Q: What part of the target does this binder cover?

A: The target is a bacterial SpoVG family protein, and the surface in question is a set of β-strands and the loops beside them, with a mix of hydrophobic, polar and charged side chains. The binder is a nanobody. All the structures and binding effects described here are computed, and none is measured.

Q: These are the starting sequences, each numbered sequentially rather than by an antibody scheme.

Target: MDTVSEIQIIPVKPKDGLIAFASFVINGKVYVGNVAVYTRPADHSIRLVYPQKTLPNGKSIHCVHPITRELGEAIEQAVFQRYKQVIPDELS

Starting nanobody: QVQLQESGGGLVQAGGSLRLSCAVSGIIVEFNMMYWYRQAPGKQRELVAIIASNDLTYYADSAKGRFTISRDNTKNTVYLQMDNLKPEDTAVYYCNAQSGLKHYWGQGTQVTVSS

Modelled complex:
Amino acid sequence: MDTVSEIQIIPVKPKDGLIAFASFVINGKVYVGNVAVYTRPADHSIRLVYPQKTLPNGKSIHCVHPITRELGEAIEQAVFQRYKQVIPDELS
Amino acid sequence: QVQLQESGGGLVQAGGSLRLSCAVSGIIVEFNMMYWYRQAPGKQRELVAIIASNDLTYYADSAKGRFTISRDNTKNTVYLQMDNLKPEDTAVYYCNAQSGLKHYWGQGTQVTVSS
Repeated sequence: MDTVSEIQIIPVKPKDGLIAFASFVINGKVYVGNVAVYTRPADHSIRLVYPQKTLPNGKSIHCVHPITRELGEAIEQAVFQRYKQVIPDELS
Repeated sequence: QVQLQESGGGLVQAGGSLRLSCAVSGIIVEFNMMYWYRQAPGKQRELVAIIASNDLTYYADSAKGRFTISRDNTKNTVYLQMDNLKPEDTAVYYCNAQSGLKHYWGQGTQVTVSS
């Protein structure tokens, strides 16, 4: 069973959907940082944008991302739960 | 070992500009979250700006429209360009890097804005 732990949330005032930056550890062994957290007001969910690198030719590639739906959903749920714990009730 | 060295602070007249620099060793600025914070006397340290590894930026309301965070990956240095400075911007400014589970701080640089 995959675990998502050591979740750090840096909340920000919402801008174009951006509500936070996140980092976490997968299975106690793999650190993932530089994750942007966006909200989607219409469906009560969040969307994670995983880190990318822009290559010299101008193309961007993902540096890290989940490759299974199960892990992707587990990360989103864990991040959103932690986010709700650390935000003030009404920032904007 | 991670080291952050801020510079570029000083005394400036209201309406003026300063450019702060944070020279970093021990981590690669391009790949890590970088932050500027400030702390005025008697106040809590507050976030000013963030730059993420994908060049996504965030600014606190007090900094929007006047301050710009940027980086030079070849010099492994982060900048805070501060324009239209106000006496309320007087504070010690700190650079911070997140690497893994830890946050690293510089020693700070004093910015004093006279009216």

The nanobody is the working design until something outranks it. What does N32F, in its CDR1, do?

A: It ranks worse. A small polar amide becomes a large aromatic ring, but neither the starting design nor this variant is placed reliably on the target, so no contact can be trusted to explain the result. N32 stays.

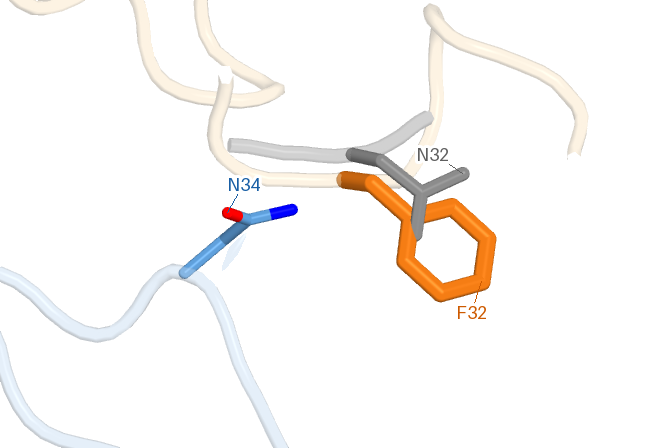
N32F near target N34, with the old side chain in gray, the new one in orange and target residues in blue. Here and below, any dashes link polar atoms that lie close in one sampled model; the text follows the consensus of the predictions, so the two can differ.

Q: What about F31R, one position earlier?

A: Predicted affinity is lower. The change trades a hydrophobic ring for a long, positively charged side chain. With the binding mode still unsettled, it is unclear whether the lost ring or the added charge matters.

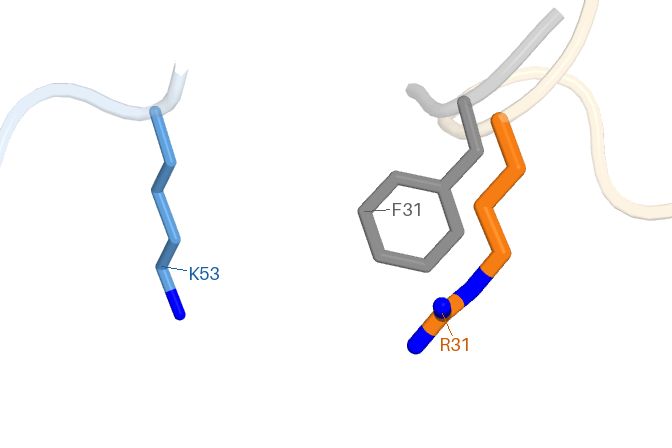
F31R with target K53.

Q: How does G100F fare, in CDR3?

A: It ranks lower than the start. Phenylalanine adds bulk and restricts a backbone that glycine leaves flexible. That could hinder the loop, though the placement is too uncertain to show it.

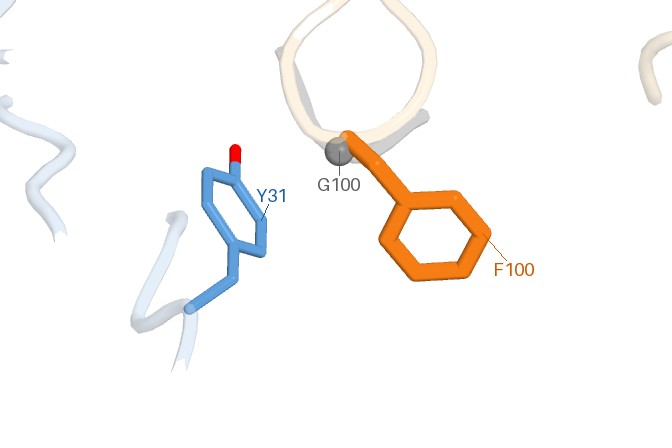
G100F with target Y31.

Q: And Q98S, in the same loop?

A: This ranks worse. Serine is still polar, but it cannot reach as far as glutamine to make a hydrogen bond. Neither version has dependable contacts at this stage, and Q98 is kept.

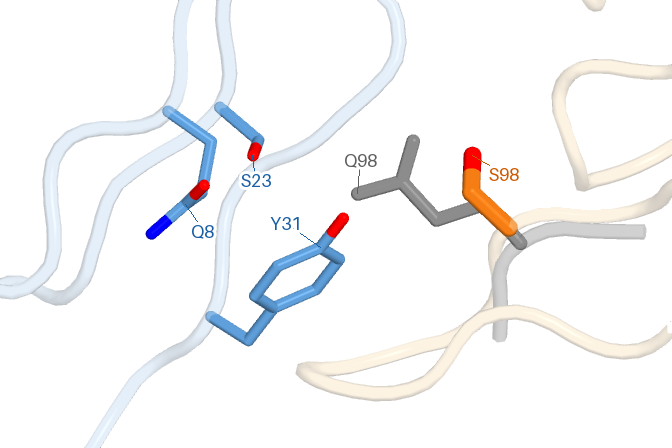
Q98S with target Q8, S23 and Y31.

Q: What happens with N32R?

A: Predicted affinity is lower, and the nanobody's position remains ill defined. Arginine and phenylalanine differ in chemistry but are both larger than asparagine, so size may be the common problem. That is only an inference.

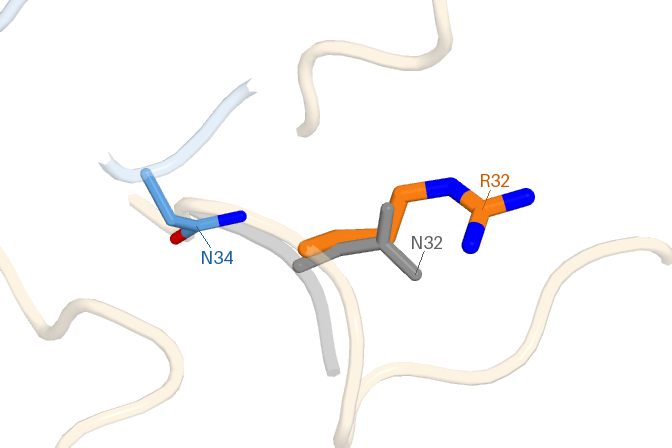
N32R with target N34.

Q: What comes of S53T/G100F, in CDR2 and CDR3?

A: The pair ranks worse, with no well-defined complex. Threonine keeps serine's hydroxyl and adds a methyl group. Since G100F already ranks lower alone, the result says little about S53T itself.

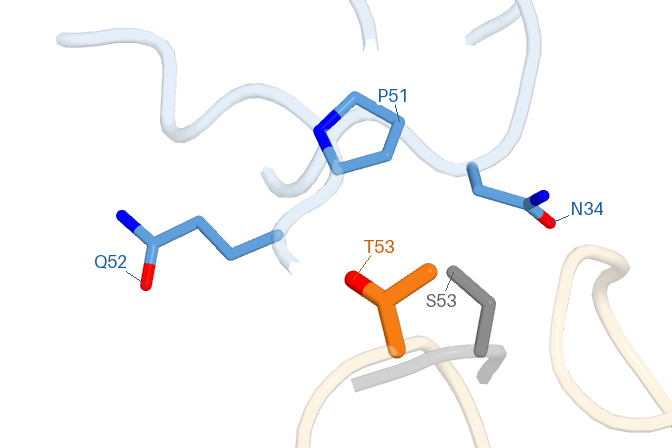
S53T with target N34, P51 and Q52.

Q: How about F31L/Y58D, in CDR1 and CDR2?

A: It ranks lower. Two aromatic rings go, one for a smaller hydrophobic side chain and the other for a negative charge. The placement stays unreliable, and the effects of the two changes cannot be separated.

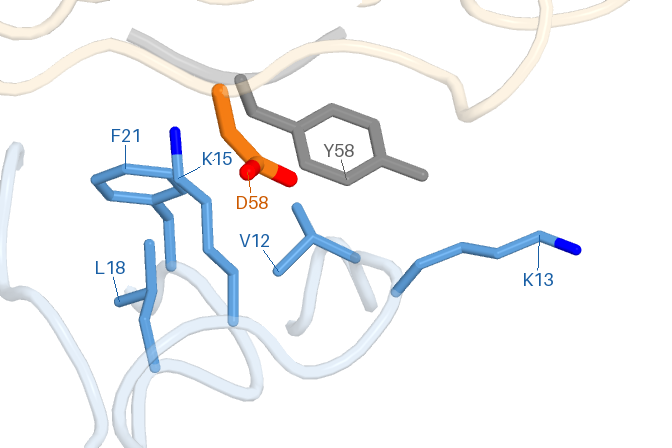
Y58D with target V12, K13, K15, L18 and F21.

Q: And Y58L by itself?

A: Predicted affinity is lower than for the start. Leucine keeps a fairly bulky hydrophobic group at this CDR2 position without the ring or hydroxyl. There is no credible interface to supply a reason.

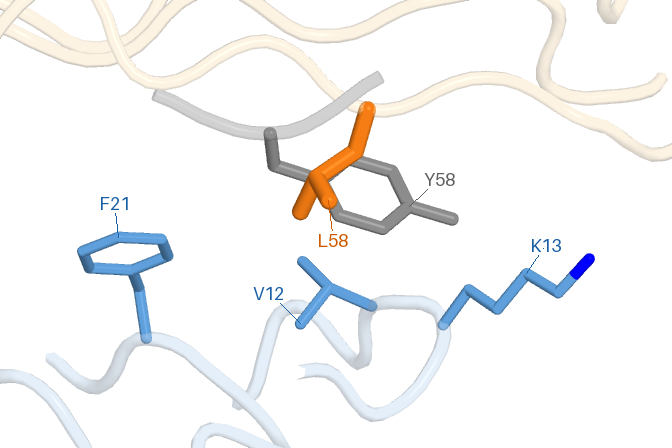
Y58L with target V12, K13 and F21.

Q: What does G100V do?

A: It ranks worse, again without a settled position on the target. Both valine and phenylalanine fall behind glycine here, which would fit a loop that needs flexibility or has little room. The starting nanobody remains the working design.

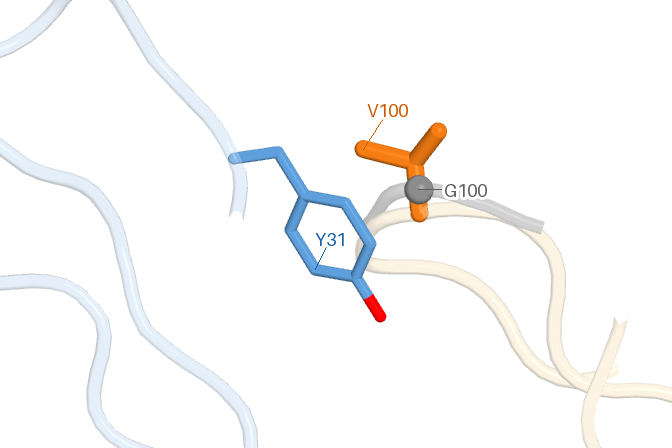
G100V with target Y31.

Q: What about Y58G/Y59S, side by side in CDR2?

A: This ranks far better and becomes the working design. With the two tyrosines replaced by small residues, the nanobody takes up a defined position on the target. Its S59 makes a backbone-to-backbone hydrogen bond with the target's loop residue K13, while its G58 only grazes target V12 and F21.

A main-chain bond needs the two chains to come close, so a plausible reading is that removing bulk lets CDR2 lie against this loop. Leucine or aspartate at 58, each with Y59 still present, may not clear enough room. Neither G58 nor S59 is tried alone, so the credit belongs to the pair.

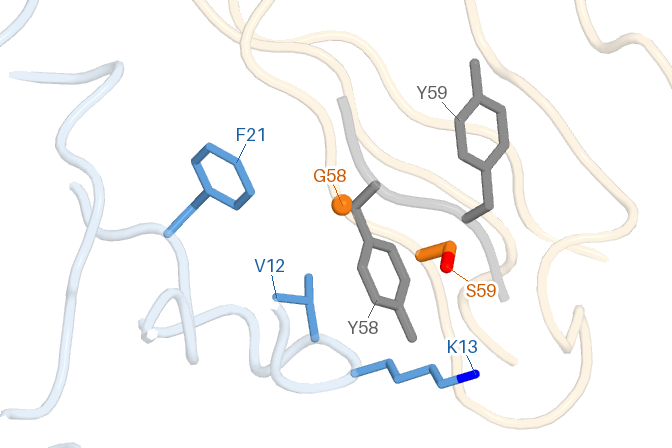
Y58G/Y59S with target V12, K13 and F21.

Q: On that design, what does E30D/L56A do, in CDR1 and CDR2?

A: Predicted affinity is much lower. Binder D30 keeps the salt bridge that E30 makes with target K53, and A56 still rests against target F21, as L56 does. The partners are the same, so the contacts alone do not account for the drop.

Both side chains are shorter, however. Alanine offers an aromatic ring much less hydrophobic surface than leucine does, and aspartate may meet the lysine at a less comfortable distance. Either could contribute, and both changes are dropped.

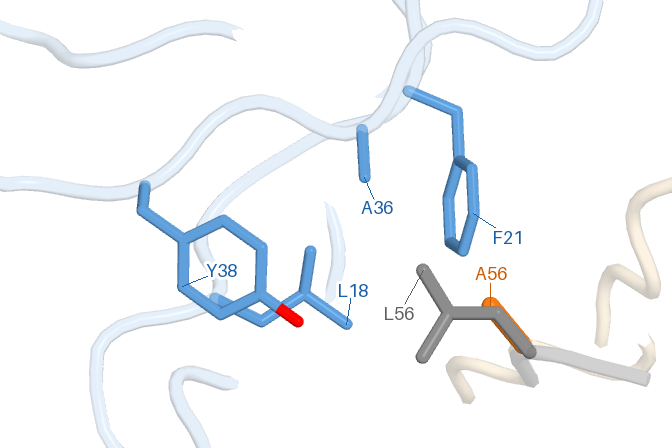
L56A with target L18, F21, A36 and Y38.

Q: How does F31Y/H103Y fare, in CDR1 and CDR3?

A: It ranks far worse than the working design. The backbone of binder residue 31 hydrogen-bonds to target N34 with either ring in place. Binder Y103 keeps the hydrogen bond that H103 makes to target Q8 and also lies against that glutamine.

Nothing in these contacts explains the loss, and it cannot be assigned to one tyrosine. Even changes that look conservative and preserve their bonds can be costly in the predictions.

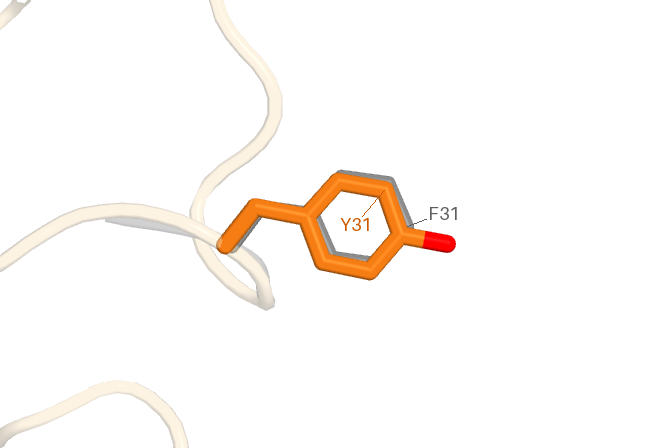
F31Y, with no target residue close enough to be drawn.

Q: What about S53V, in CDR2?

A: Predicted affinity is far lower. Binder S53 sits against target N34 and hydrogen-bonds to it through the backbone. Valine does both and also touches target P51, while binder N54 gains a hydrogen bond to the backbone of target Q52. But binder F31 loses its backbone bond to N34, and binder A52 no longer rests on that residue.

The likely reading is that a branched side chain disturbs the close fit around N34, and the new contacts do not make up for it. Threonine is branched too, though its earlier result is mixed with G100F. S53 is retained.

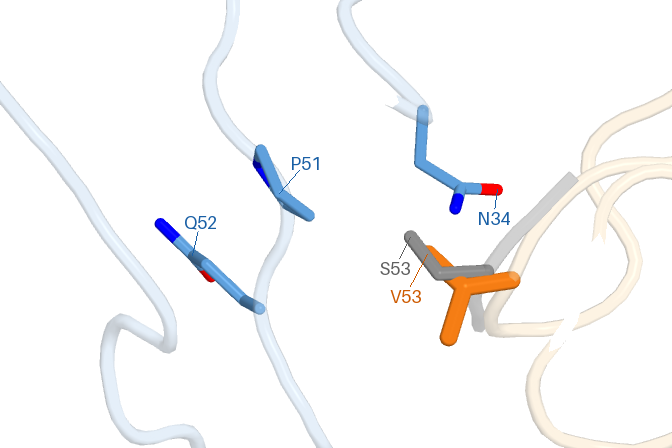
S53V with target N34, P51 and Q52.

Q: And M33Q, in CDR1?

A: It ranks lower. Binder M33 lies against target N34. Glutamine keeps that contact and adds a hydrogen bond to the backbone of N34, and the bond from binder N54 to the backbone of target Q52 appears again.

Extra hydrogen bonds do not ensure a gain, because a polar group must give up its bonds to water on entering an interface. Methionine's flexible, nonpolar side chain may suit this spot better, so far as one substitution can tell.

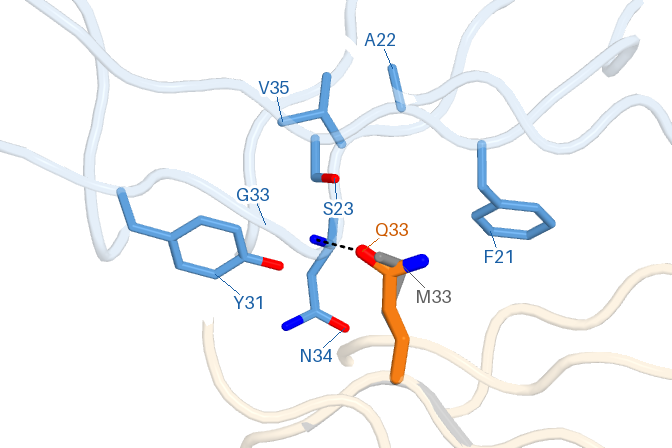
M33Q with nearby target residues, including F21, S23, Y31 and N34.

Q: What does T57W do, in CDR2?

A: Predicted affinity is higher, and the change joins the working design. Binder T57 has only glancing contact with target L18 and F21, whereas W57 hydrogen-bonds through its backbone to target K15. Elsewhere, binder Y35 gains a hydrogen bond to target Q8.

Since the new bond at 57 uses the main chain, the tryptophan may help indirectly, by steadying CDR2 or adjusting how the nanobody sits. The distant gain at Y35 is consistent with such an adjustment.

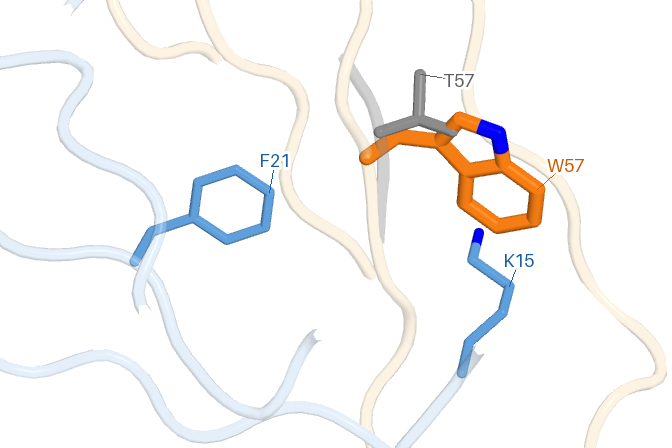
T57W with target K15 and F21.

Q: How does E30D/L101Y fare, in CDR1 and CDR3?

A: It ranks far lower and is discarded. Binder D30 again preserves the salt bridge to target K53. Binder L101 nestles against target E6, V25 and Y31, but tyrosine in its place only brushes Y31. The backbone of binder G100 gains a hydrogen bond to target Y31, while binder Y35 loses its bond to target Q8 and framework residue L47 loses contact with target I10.

This suggests that the larger, flat ring does not fit where leucine does and shifts the surrounding interface. Still, E30D is present in this large drop and in the one with L56A, so L101Y cannot take all the blame with any certainty.

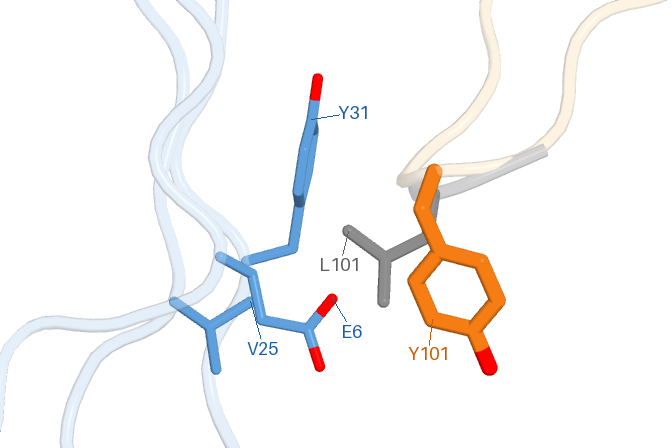
L101Y with target E6, V25 and Y31.

Q: Which design comes out best overall?

A: The one carrying T57W/Y58G/Y59S, three consecutive changes in CDR2. It ranks far better than the start and has a confidently predicted interface, though whether it really binds is unknown.

Final nanobody: QVQLQESGGGLVQAGGSLRLSCAVSGIIVEFNMMYWYRQAPGKQRELVAIIASNDLWGSADSAKGRFTISRDNTKNTVYLQMDNLKPEDTAVYYCNAQSGLKHYWGQGTQVTVSS

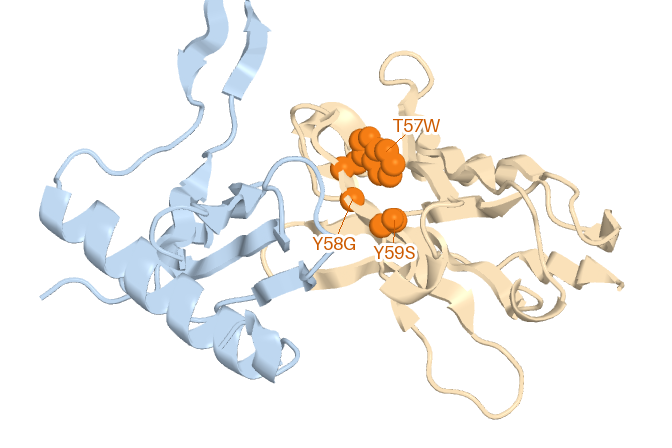
The final complex, with the target in pale blue, the binder in pale orange and the side chains that differ from the start as orange spheres.

Q: What does this target want from a binder?

A: The predictions favor a CDR2 whose backbone can reach the target's loop at K13 and K15, with the small G58 and S59 together and tryptophan at 57.

They also favor hydrophobic cover for the strands. Binder Y35, L47 and I50 meet target I10, and binder I50, A52 and L56 meet target F21. Binder L101 fits against target E6, V25 and Y31.

Polar contacts complete the modelled interface. Target N34 takes hydrogen bonds from the backbones of binder F31, M33 and S53, where a small serine at 53 and a nonpolar methionine at 33 are preferred. Binder Y35 and Q98 bond to target Q8, Q98 also reaches target Y31, and the acidic E30 pairs with target K53.

The predictions argue against keeping both tyrosines at 58 and 59, valine at 53 and glutamine at 33. They also disfavor the pairs E30D/L56A, F31Y/H103Y and E30D/L101Y, whose individual effects are unresolved. Larger residues at 32 or 100, arginine at 31 and serine at 98 rank lower too, though only in designs with uncertain placement. Overall, the predictions favor preserving the close fit around the target's N34 and along its strands over adding contacts that disturb it.